Reading a nanobody interface on a Rhizobium KTSC protein

An isoleucine on one strand of the target, a KTSC domain-containing protein from Rhizobium, offers its backbone for hydrogen bonding, and the starting nanobody (VHH) pairs its CDR3 loop with it. Every structure and every verdict on binding here comes from computation, with nothing measured.

Target sequence: METAVDSKLIEAITYDEDSRHLRVYLTNGQRREYEGVPKGVVVGLTMAESPGNFYMTAIRGKYPPRP

Starting binder: EVQLLESGGGEVQPGGSLRLSCAASGFTFSTYFMSWYRQAPGKQREWVSTILVAGNTVYAESVKGRFTISRDNAKNTLYLQMSSLRAEDTAVYYCAARRAGLRLLEDIPPDEYDYWGQGTLVTVKP

A model of the two together, with the target as the first chain:
Amino acid sequence: METAVDSKLIEAITYDEDSRHLRVYLTNGQRREYEGVPKGVVVGLTMAESPGNFYMTAIRGKYPPRP
Amino acid sequence: EVQLLESGGGEVQPGGSLRLSCAASGFTFSTYFMSWYRQAPGKQREWVSTILVAGNTVYAESVKGRFTISRDNAKNTLYLQMSSLRAEDTAVYYCAARRAGLRLLEDIPPDEYDYWGQGTLVTVKP
Repeated sequence: METAVDSKLIEAITYDEDSRHLRVYLTNGQRREYEGVPKGVVVGLTMAESPGNFYMTAIRGKYPPRP
Repeated sequence: EVQLLESGGGEVQPGGSLRLSCAASGFTFSTYFMSWYRQAPGKQREWVSTILVAGNTVYAESVKGRFTISRDNAKNTLYLQMSSLRAEDTAVYYCAARRAGLRLLEDIPPDEYDYWGQGTLVTVKP
């Protein structure tokens, strides 16, 4: 139940490989931006069984947010 | 039967404006994110813009600041307002629909879109 809600947290992402800048577009309409995200982490997010859980545990709070 | 039908293409002078429309039918429009793509003669189809289900808009760098994507869920219609048009914007413009789900927007393979329109030609005179 809570996992299904988490897996619907993220609608889409964009990623600039050169700058390592990740944008995360949330289902509530908010946007989050992160610097220094390795491409392997972005691939992991897109392939995760629960992308919301992956995001909350491996990305949010692990990489510098951009204001 | 699902249909995406683009309209509004035509010839325009450099610096001019056009508004493209994409009329959708046969699916629940409001639950799909919608994209515009374009294909110039001799080139691969390239992503132009996406509007997400929650309303966020994302643009290719080449059109940012000149194009505005929008949707009207009540009319099942997607729009692309194009301004400050340049010769390099000449292309057939396609709308495409994909059911919401996590994706890296720039890397969505064409076969992962559920529906495609037939295209509308935009010609910007030299």

Residues are numbered sequentially along each chain, not by an antibody scheme. The binder's Arg103 and Leu105 make those backbone bonds with target Ile13, while CDR2 lies across target Glu11, Ala12 and Tyr25. Substitutions are always in the binder, and each variant is built on and compared with the template, the best design so far.

1. In CDR2, Leu52 rests against target Glu11, Ala12 and Tyr25, while Gly101 in CDR3 grazes Glu11. What do p.Leu52His and p.Gly101His do to predicted affinity? Result: They lower it. The model cannot place the binder reliably. A polar ring may be a poor replacement for leucine, though either histidine could be responsible.

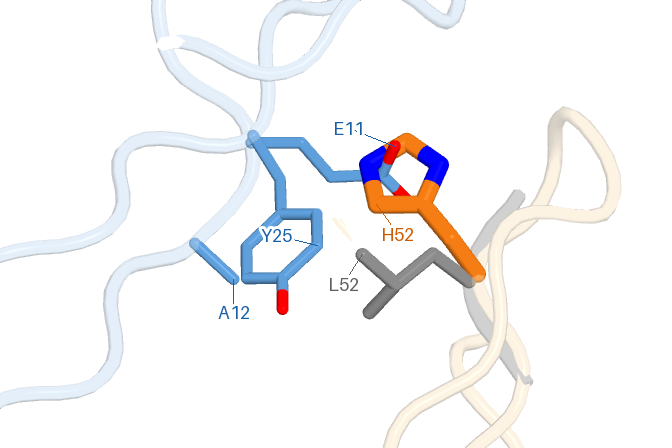
The p.Leu52His substitution laid onto the template's pose, with the old side chain gray, the new one orange, and target Glu11, Ala12 and Tyr25 blue. In every panel, a dashed line is a polar contact in that particular model; a bond that most other predictions lack is treated as absent in the text.

2. Binder Leu52 and Val58 both contact target Tyr25, and Arg103 bonds to target Ile13 through its backbone. Can you estimate whether p.Leu52Phe, p.Val58Leu and p.Arg103Ser improve, impair or maintain binding? Result: They likely impair it, by this prediction. No dependable pose emerges. Serine keeps the necessary backbone atoms, so crowding by two larger side chains near Tyr25 is a plausible cause.

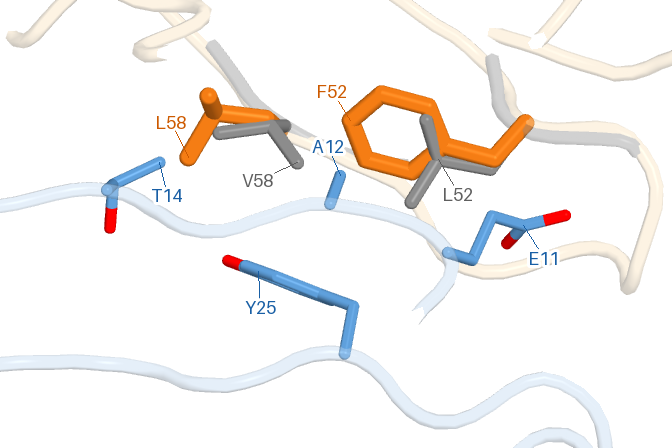
The p.Leu52Phe and p.Val58Leu substitutions beside target Glu11, Ala12, Thr14 and Tyr25.

3. In CDR3, Leu104 lies along target Ile13, Thr14 and Tyr15, and Glu106 touches Thr14. Do p.Leu104Arg and p.Glu106Tyr damage the interface? Result: Yes, binding is predicted to suffer. The new contacts are uncertain. A long, charged arginine may fit poorly along the strand, but its effect cannot be separated from the tyrosine's.

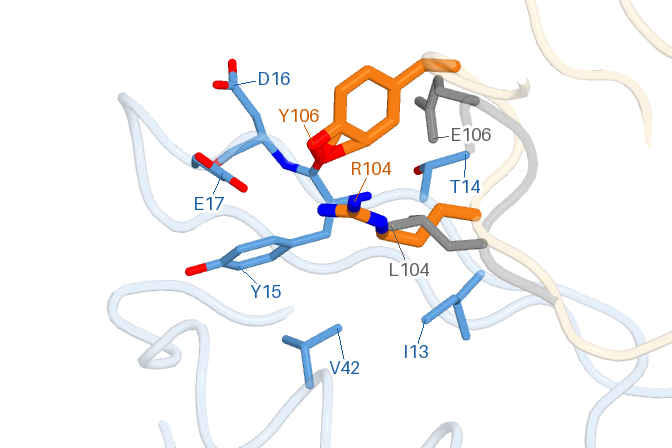
The p.Leu104Arg and p.Glu106Tyr substitutions near target Ile13, Thr14, Tyr15 and Asp16.

4. Binder Leu102 sits among target Ile10, Ala12, Ile13, Leu45 and Pro51. In CDR2, Leu52 touches target Glu11 and the Val53 backbone bonds to it. What do p.Leu52Ser, p.Val53His and p.Leu102Ile do to affinity? Result: Predicted affinity falls. The binder's position becomes unclear. Serine gives up nonpolar surface and isoleucine branches closer to the backbone, and either might loosen the fit.

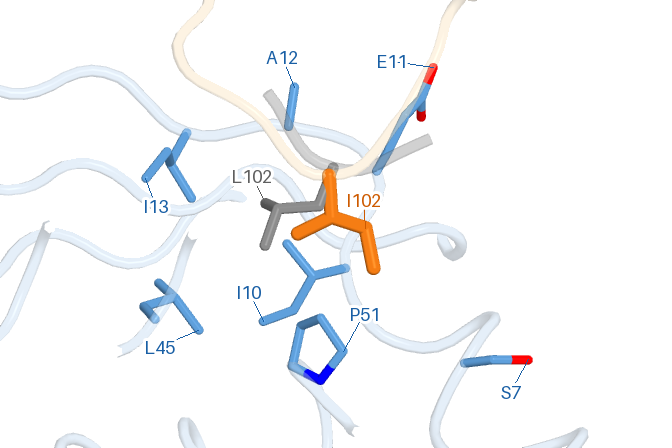
The p.Leu102Ile substitution among target Ile10, Ala12, Ile13, Leu45 and Pro51.

5. Binder Gly101 skims target Glu11, while Leu105 covers target Ala12 and Thr14 and bonds to Ile13. Would you expect p.Gly101Asn and p.Leu105Ile to improve, impair or maintain binding? Result: Predicted binding is about the same, and the template stays. Both new residues keep the old contacts, suggesting that a similar aliphatic side chain can serve at 105. Binder Phe33 and Val58 gain contact with target Glu11 and Thr14 respectively, while Leu102 loses target Ile13.

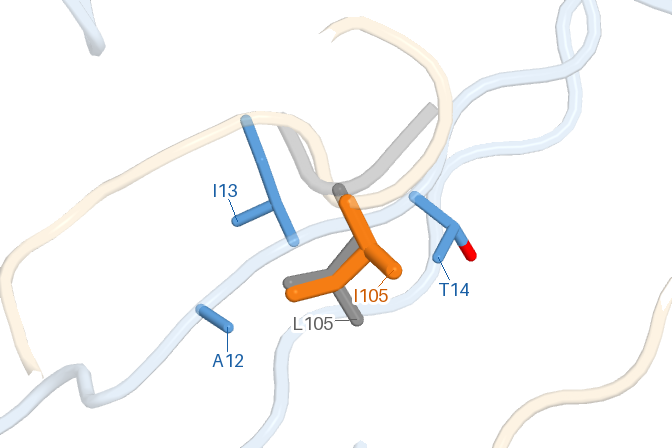
The p.Leu105Ile substitution against target Ala12, Ile13 and Thr14.

6. The backbone of Ala54 in CDR2 bonds to target Glu11, and binder Glu106 meets target Thr14. Can you tell whether p.Ala54Gly and p.Glu106Asp harm the interface? Result: Yes, modelled binding suffers. The complex has no trustworthy arrangement. Glycine may make the loop too flexible, and the shorter aspartate may cover Thr14 less well.

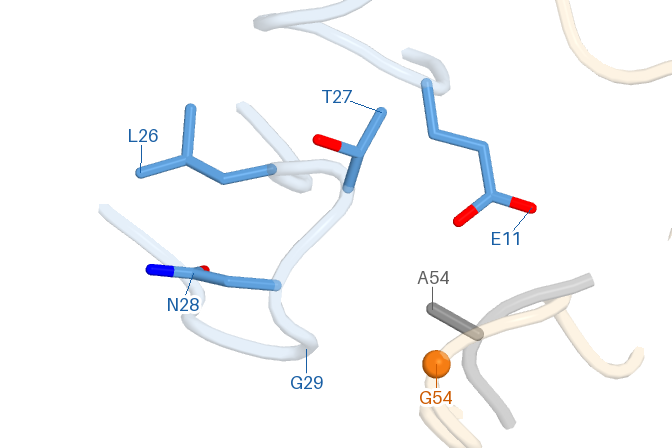
The p.Ala54Gly substitution near target Glu11, Thr27 and Gly29.

7. In CDR3, Arg98 makes no consistent target contact, while Leu104 spans target Ile13, Thr14 and Tyr15. What do p.Arg98Ile and p.Leu104Asn do to predicted affinity? Result: They raise it greatly, and this variant becomes the template. Asn104 keeps only the Ile13 contact. Binder Phe33, Ala54 and Asn56 now nestle against target Glu11, Thr27 and Gly29 respectively, and Leu102 loses target Ile13. These shifts do not readily explain so large a gain. Either substitution might favor a better loop shape.

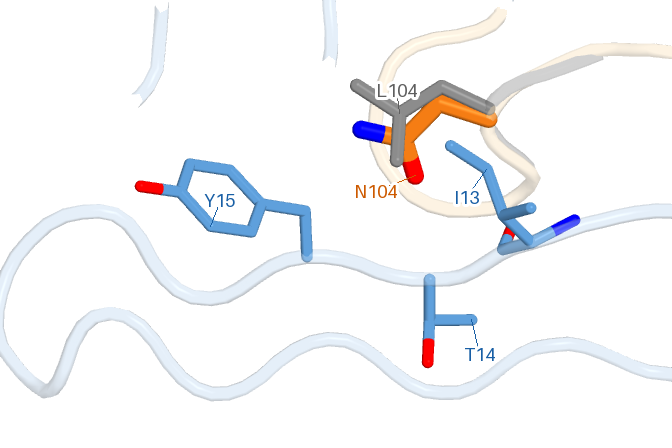
The p.Leu104Asn substitution beside target Ile13, Thr14 and Tyr15.

8. Binder Leu52 and Leu105 both lean on target Ala12, with the first also reaching Tyr25 and the second Thr14. Are p.Leu52Asp and p.Leu105Phe likely to improve, impair or maintain binding? Result: They are predicted to impair it severely. The model finds no convincing pose. Burying aspartate beside target Glu11 would probably be costly, and phenylalanine may be too bulky against the strand.

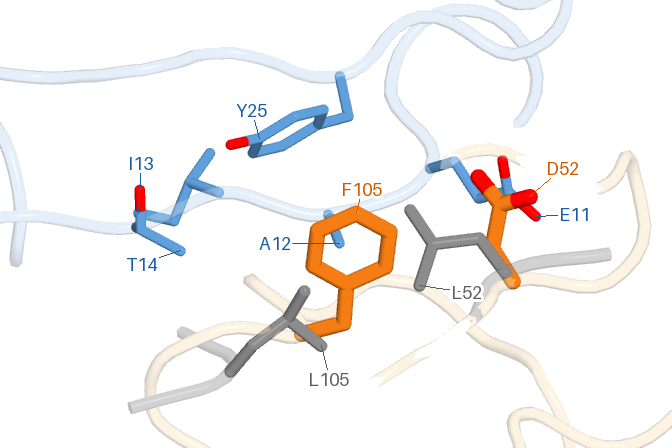
The p.Leu52Asp and p.Leu105Phe substitutions laid onto the template's pose, with target Glu11, Ala12, Thr14 and Tyr25.

9. Phe33 in CDR1 and Leu52 in CDR2 share target Glu11 and Ala12. Do p.Phe33Glu and p.Leu52His damage the interface? Result: Yes, predicted binding suffers badly. New contacts cannot be assigned. Two nonpolar side chains turn polar together, and the added glutamate may repel Glu11.

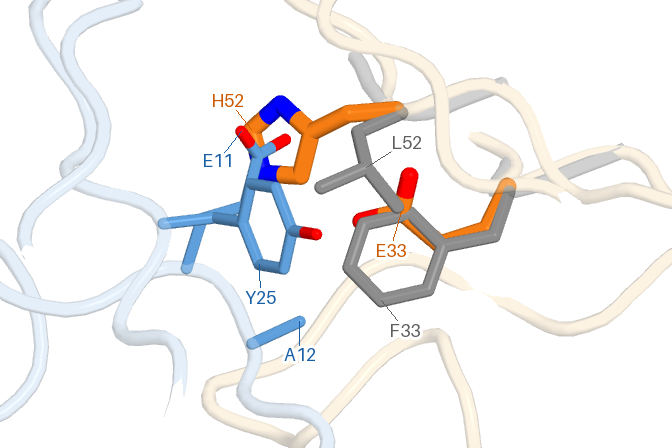
The p.Phe33Glu and p.Leu52His substitutions laid onto the template's pose, with target Glu11, Ala12 and Tyr25.

10. Binder Leu52 contacts target Glu11, Ala12 and Tyr25, and Leu105 contacts target Ala12 and Thr14. What do p.Leu52Tyr and p.Leu105Tyr do to affinity? Result: Computed affinity drops sharply. The binder has no settled placement. Spaces that accommodate leucine may be too tight for rigid aromatic rings.

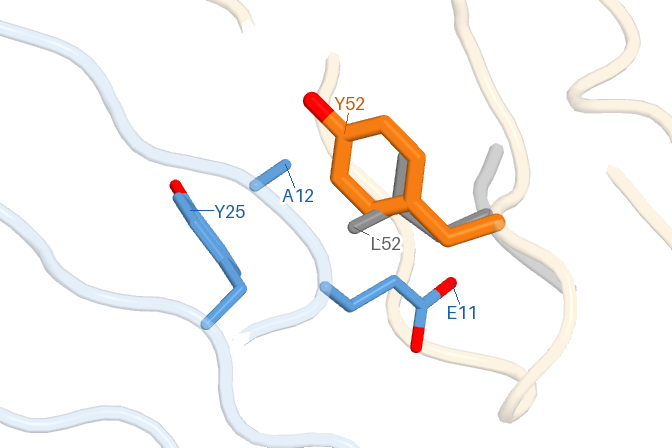
The p.Leu52Tyr substitution beside target Glu11, Ala12 and Tyr25.

11. Binder Val53 bonds through its backbone to target Glu11, and Glu106 rests on target Thr14. Can you estimate whether p.Val53Arg and p.Glu106Leu improve, impair or maintain binding? Result: They are predicted to improve it, and both enter the template. The two old contacts survive. Binder Val58 and Asn104 now touch target Thr14, and Asn104 bonds to the backbone of target Tyr15. Packing is lost between binder Ala54, Asn56 and Leu102 and target Thr27, Gly29 and Ile10 respectively. Arginine may complement the acidic Glu11, while leucine may suit the methyl group of Thr14 and remove an unfavorable charge near target Asp16.

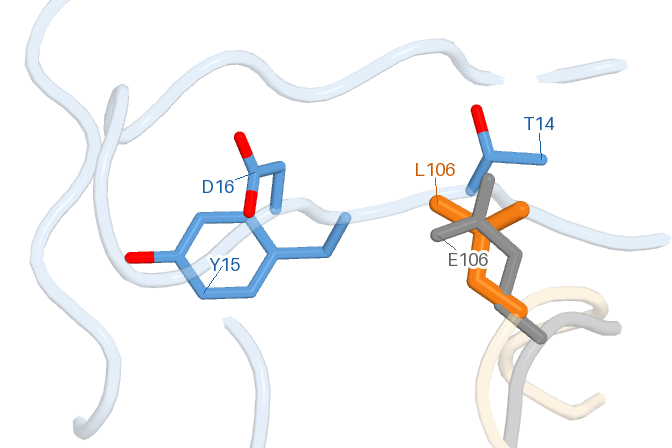
The p.Glu106Leu substitution near target Thr14, Tyr15 and Asp16.

12. Binder Leu102 now touches target Ala12 and Pro51, and Leu52 still meets target Glu11, Ala12 and Tyr25. Would p.Leu52Phe and p.Leu102Ala harm the interface? Result: Yes, modelled binding is far weaker. The pose is too uncertain to interpret. Alanine may leave a gap beside Pro51, while phenylalanine may overfill position 52.

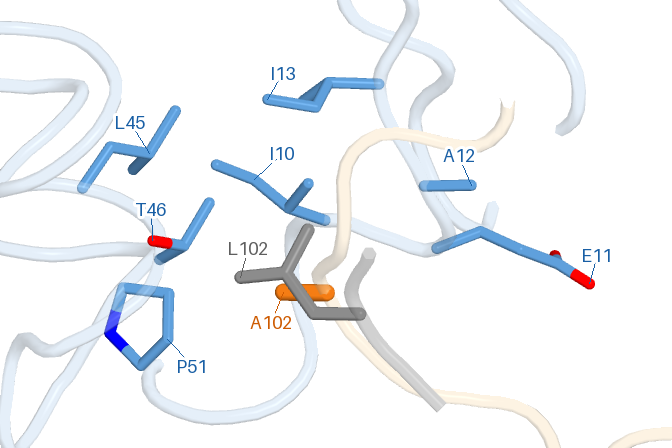
The p.Leu102Ala substitution among target Ile10, Ala12, Leu45 and Pro51.

13. Binder Val58 lies against target Thr14 and Tyr25, and Leu102 against target Ala12 and Pro51. What do p.Val58Leu and p.Leu102Asp do to predicted affinity? Result: They lower it greatly. No reliable complex is modelled. Aspartate would have to shed water to enter a largely nonpolar patch, which is a likely penalty, although the larger residue at 58 may contribute.

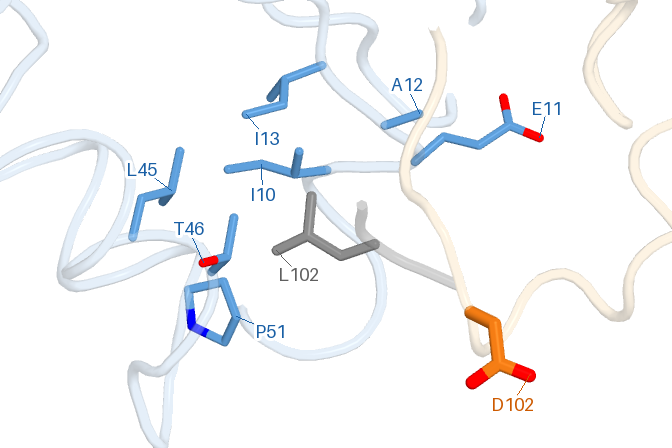
The p.Leu102Asp substitution laid onto the template's pose, with target Ile10, Ala12, Leu45 and Pro51.

14. Binder Phe33 covers target Glu11 and Ala12, while Leu105 covers target Ala12 and Thr14 beside its backbone bond to Ile13. Do you expect p.Phe33Tyr and p.Leu105Asp to improve, impair or maintain binding? Result: The prediction is a large impairment. The binder's orientation is left in doubt. Replacing leucine with a short acid probably removes nonpolar cover from the paired backbones, and the tyrosine's share is unknown.

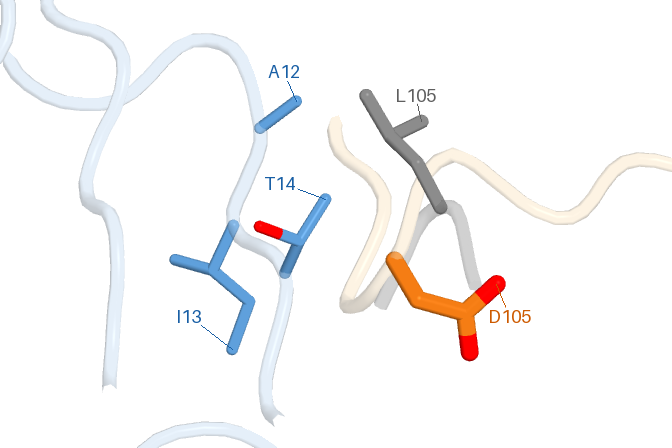
The p.Leu105Asp substitution against target Ala12, Ile13 and Thr14.

15. Thr31 in CDR1 and Ala100 in CDR3 have no lasting target contact, while Leu106 touches target Thr14. Do p.Thr31Asp, p.Ala100Tyr and p.Leu106Phe damage the interface? Result: No, predicted binding benefits, and all three join the template. Phe106 reaches target Tyr15 as well as Thr14, Tyr100 brushes target Glu11, and Asp31 has no regular partner. The backbone bond from binder Arg53 to Glu11 disappears. The broader ring at 106 may explain the gain, but this variant does not isolate it.

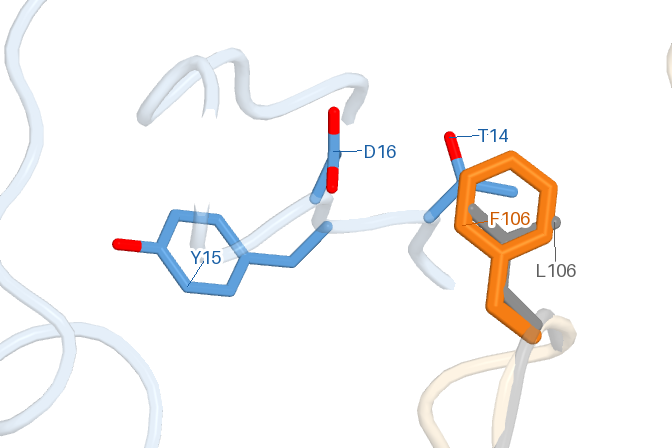
The p.Leu106Phe substitution near target Thr14, Tyr15 and Asp16.

16. Binder Phe33 meets target Glu11 and Ala12, Leu52 meets target Ala12 and Tyr25, and Phe106 meets target Thr14 and Tyr15. What do p.Phe33Tyr, p.Leu52Val and p.Phe106Leu do to affinity? Result: Predicted affinity falls steeply. Tyr33 touches target Glu11 and hydrogen-bonds to both its side chain and its backbone, but leaves Ala12. Val52 reaches only Glu11, and Leu106 only Thr14. The new hydrogen bonds apparently cannot repay the packing lost on target Ala12, Tyr15 and Tyr25.

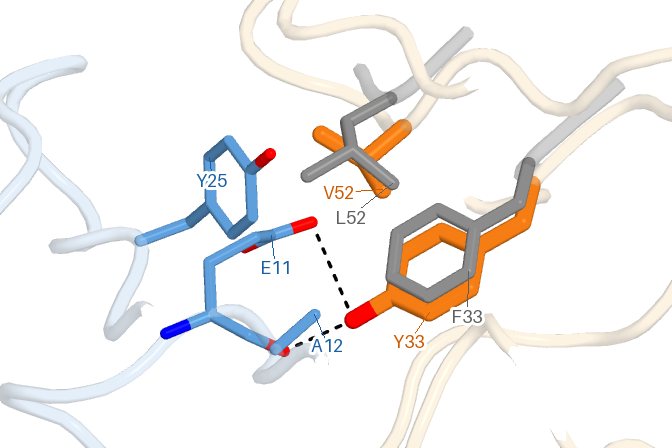
The p.Phe33Tyr and p.Leu52Val substitutions beside target Glu11, Ala12 and Tyr25.

The best design overall is variant 15, predicted to bind far better than the start and modelled with a confident interface. It carries p.Thr31Asp, p.Val53Arg, p.Arg98Ile, p.Ala100Tyr, p.Leu104Asn and p.Glu106Phe.

Final binder: EVQLLESGGGEVQPGGSLRLSCAASGFTFSDYFMSWYRQAPGKQREWVSTILRAGNTVYAESVKGRFTISRDNAKNTLYLQMSSLRAEDTAVYYCAAIRYGLRNLFDIPPDEYDYWGQGTLVTVKP

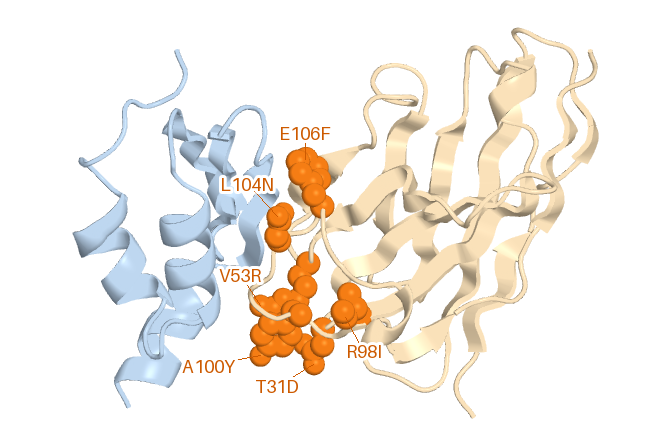
The whole final complex, with the target pale blue, the binder pale orange, and side chains that differ from the start as orange spheres.

The predictions favor a binder that pairs its backbone at 103 and 105 with target Ile13 and surrounds target Ala12 with nonpolar side chains: phenylalanine at 33, leucine at 52 and 102, and leucine or isoleucine at 105. Binder Asn56 and Val58 add cover over target Tyr25. Around this core, the favored design has Arg53 in a salt bridge with target Glu11, Asn104 bonded to the backbone of target Tyr15, and Phe106 across target Thr14 and Tyr15. Binder Ile98 is worth keeping with Asn104, since the two arrive together.

Every variant changes several residues, so each single preference is an inference. Even so, the predictions argue against charged or polar replacements in the nonpolar core, aromatic rings at 52 or 105, and shorter side chains at 52 or 102. They favor preserving the size and shape of that core while adjusting the residues around it.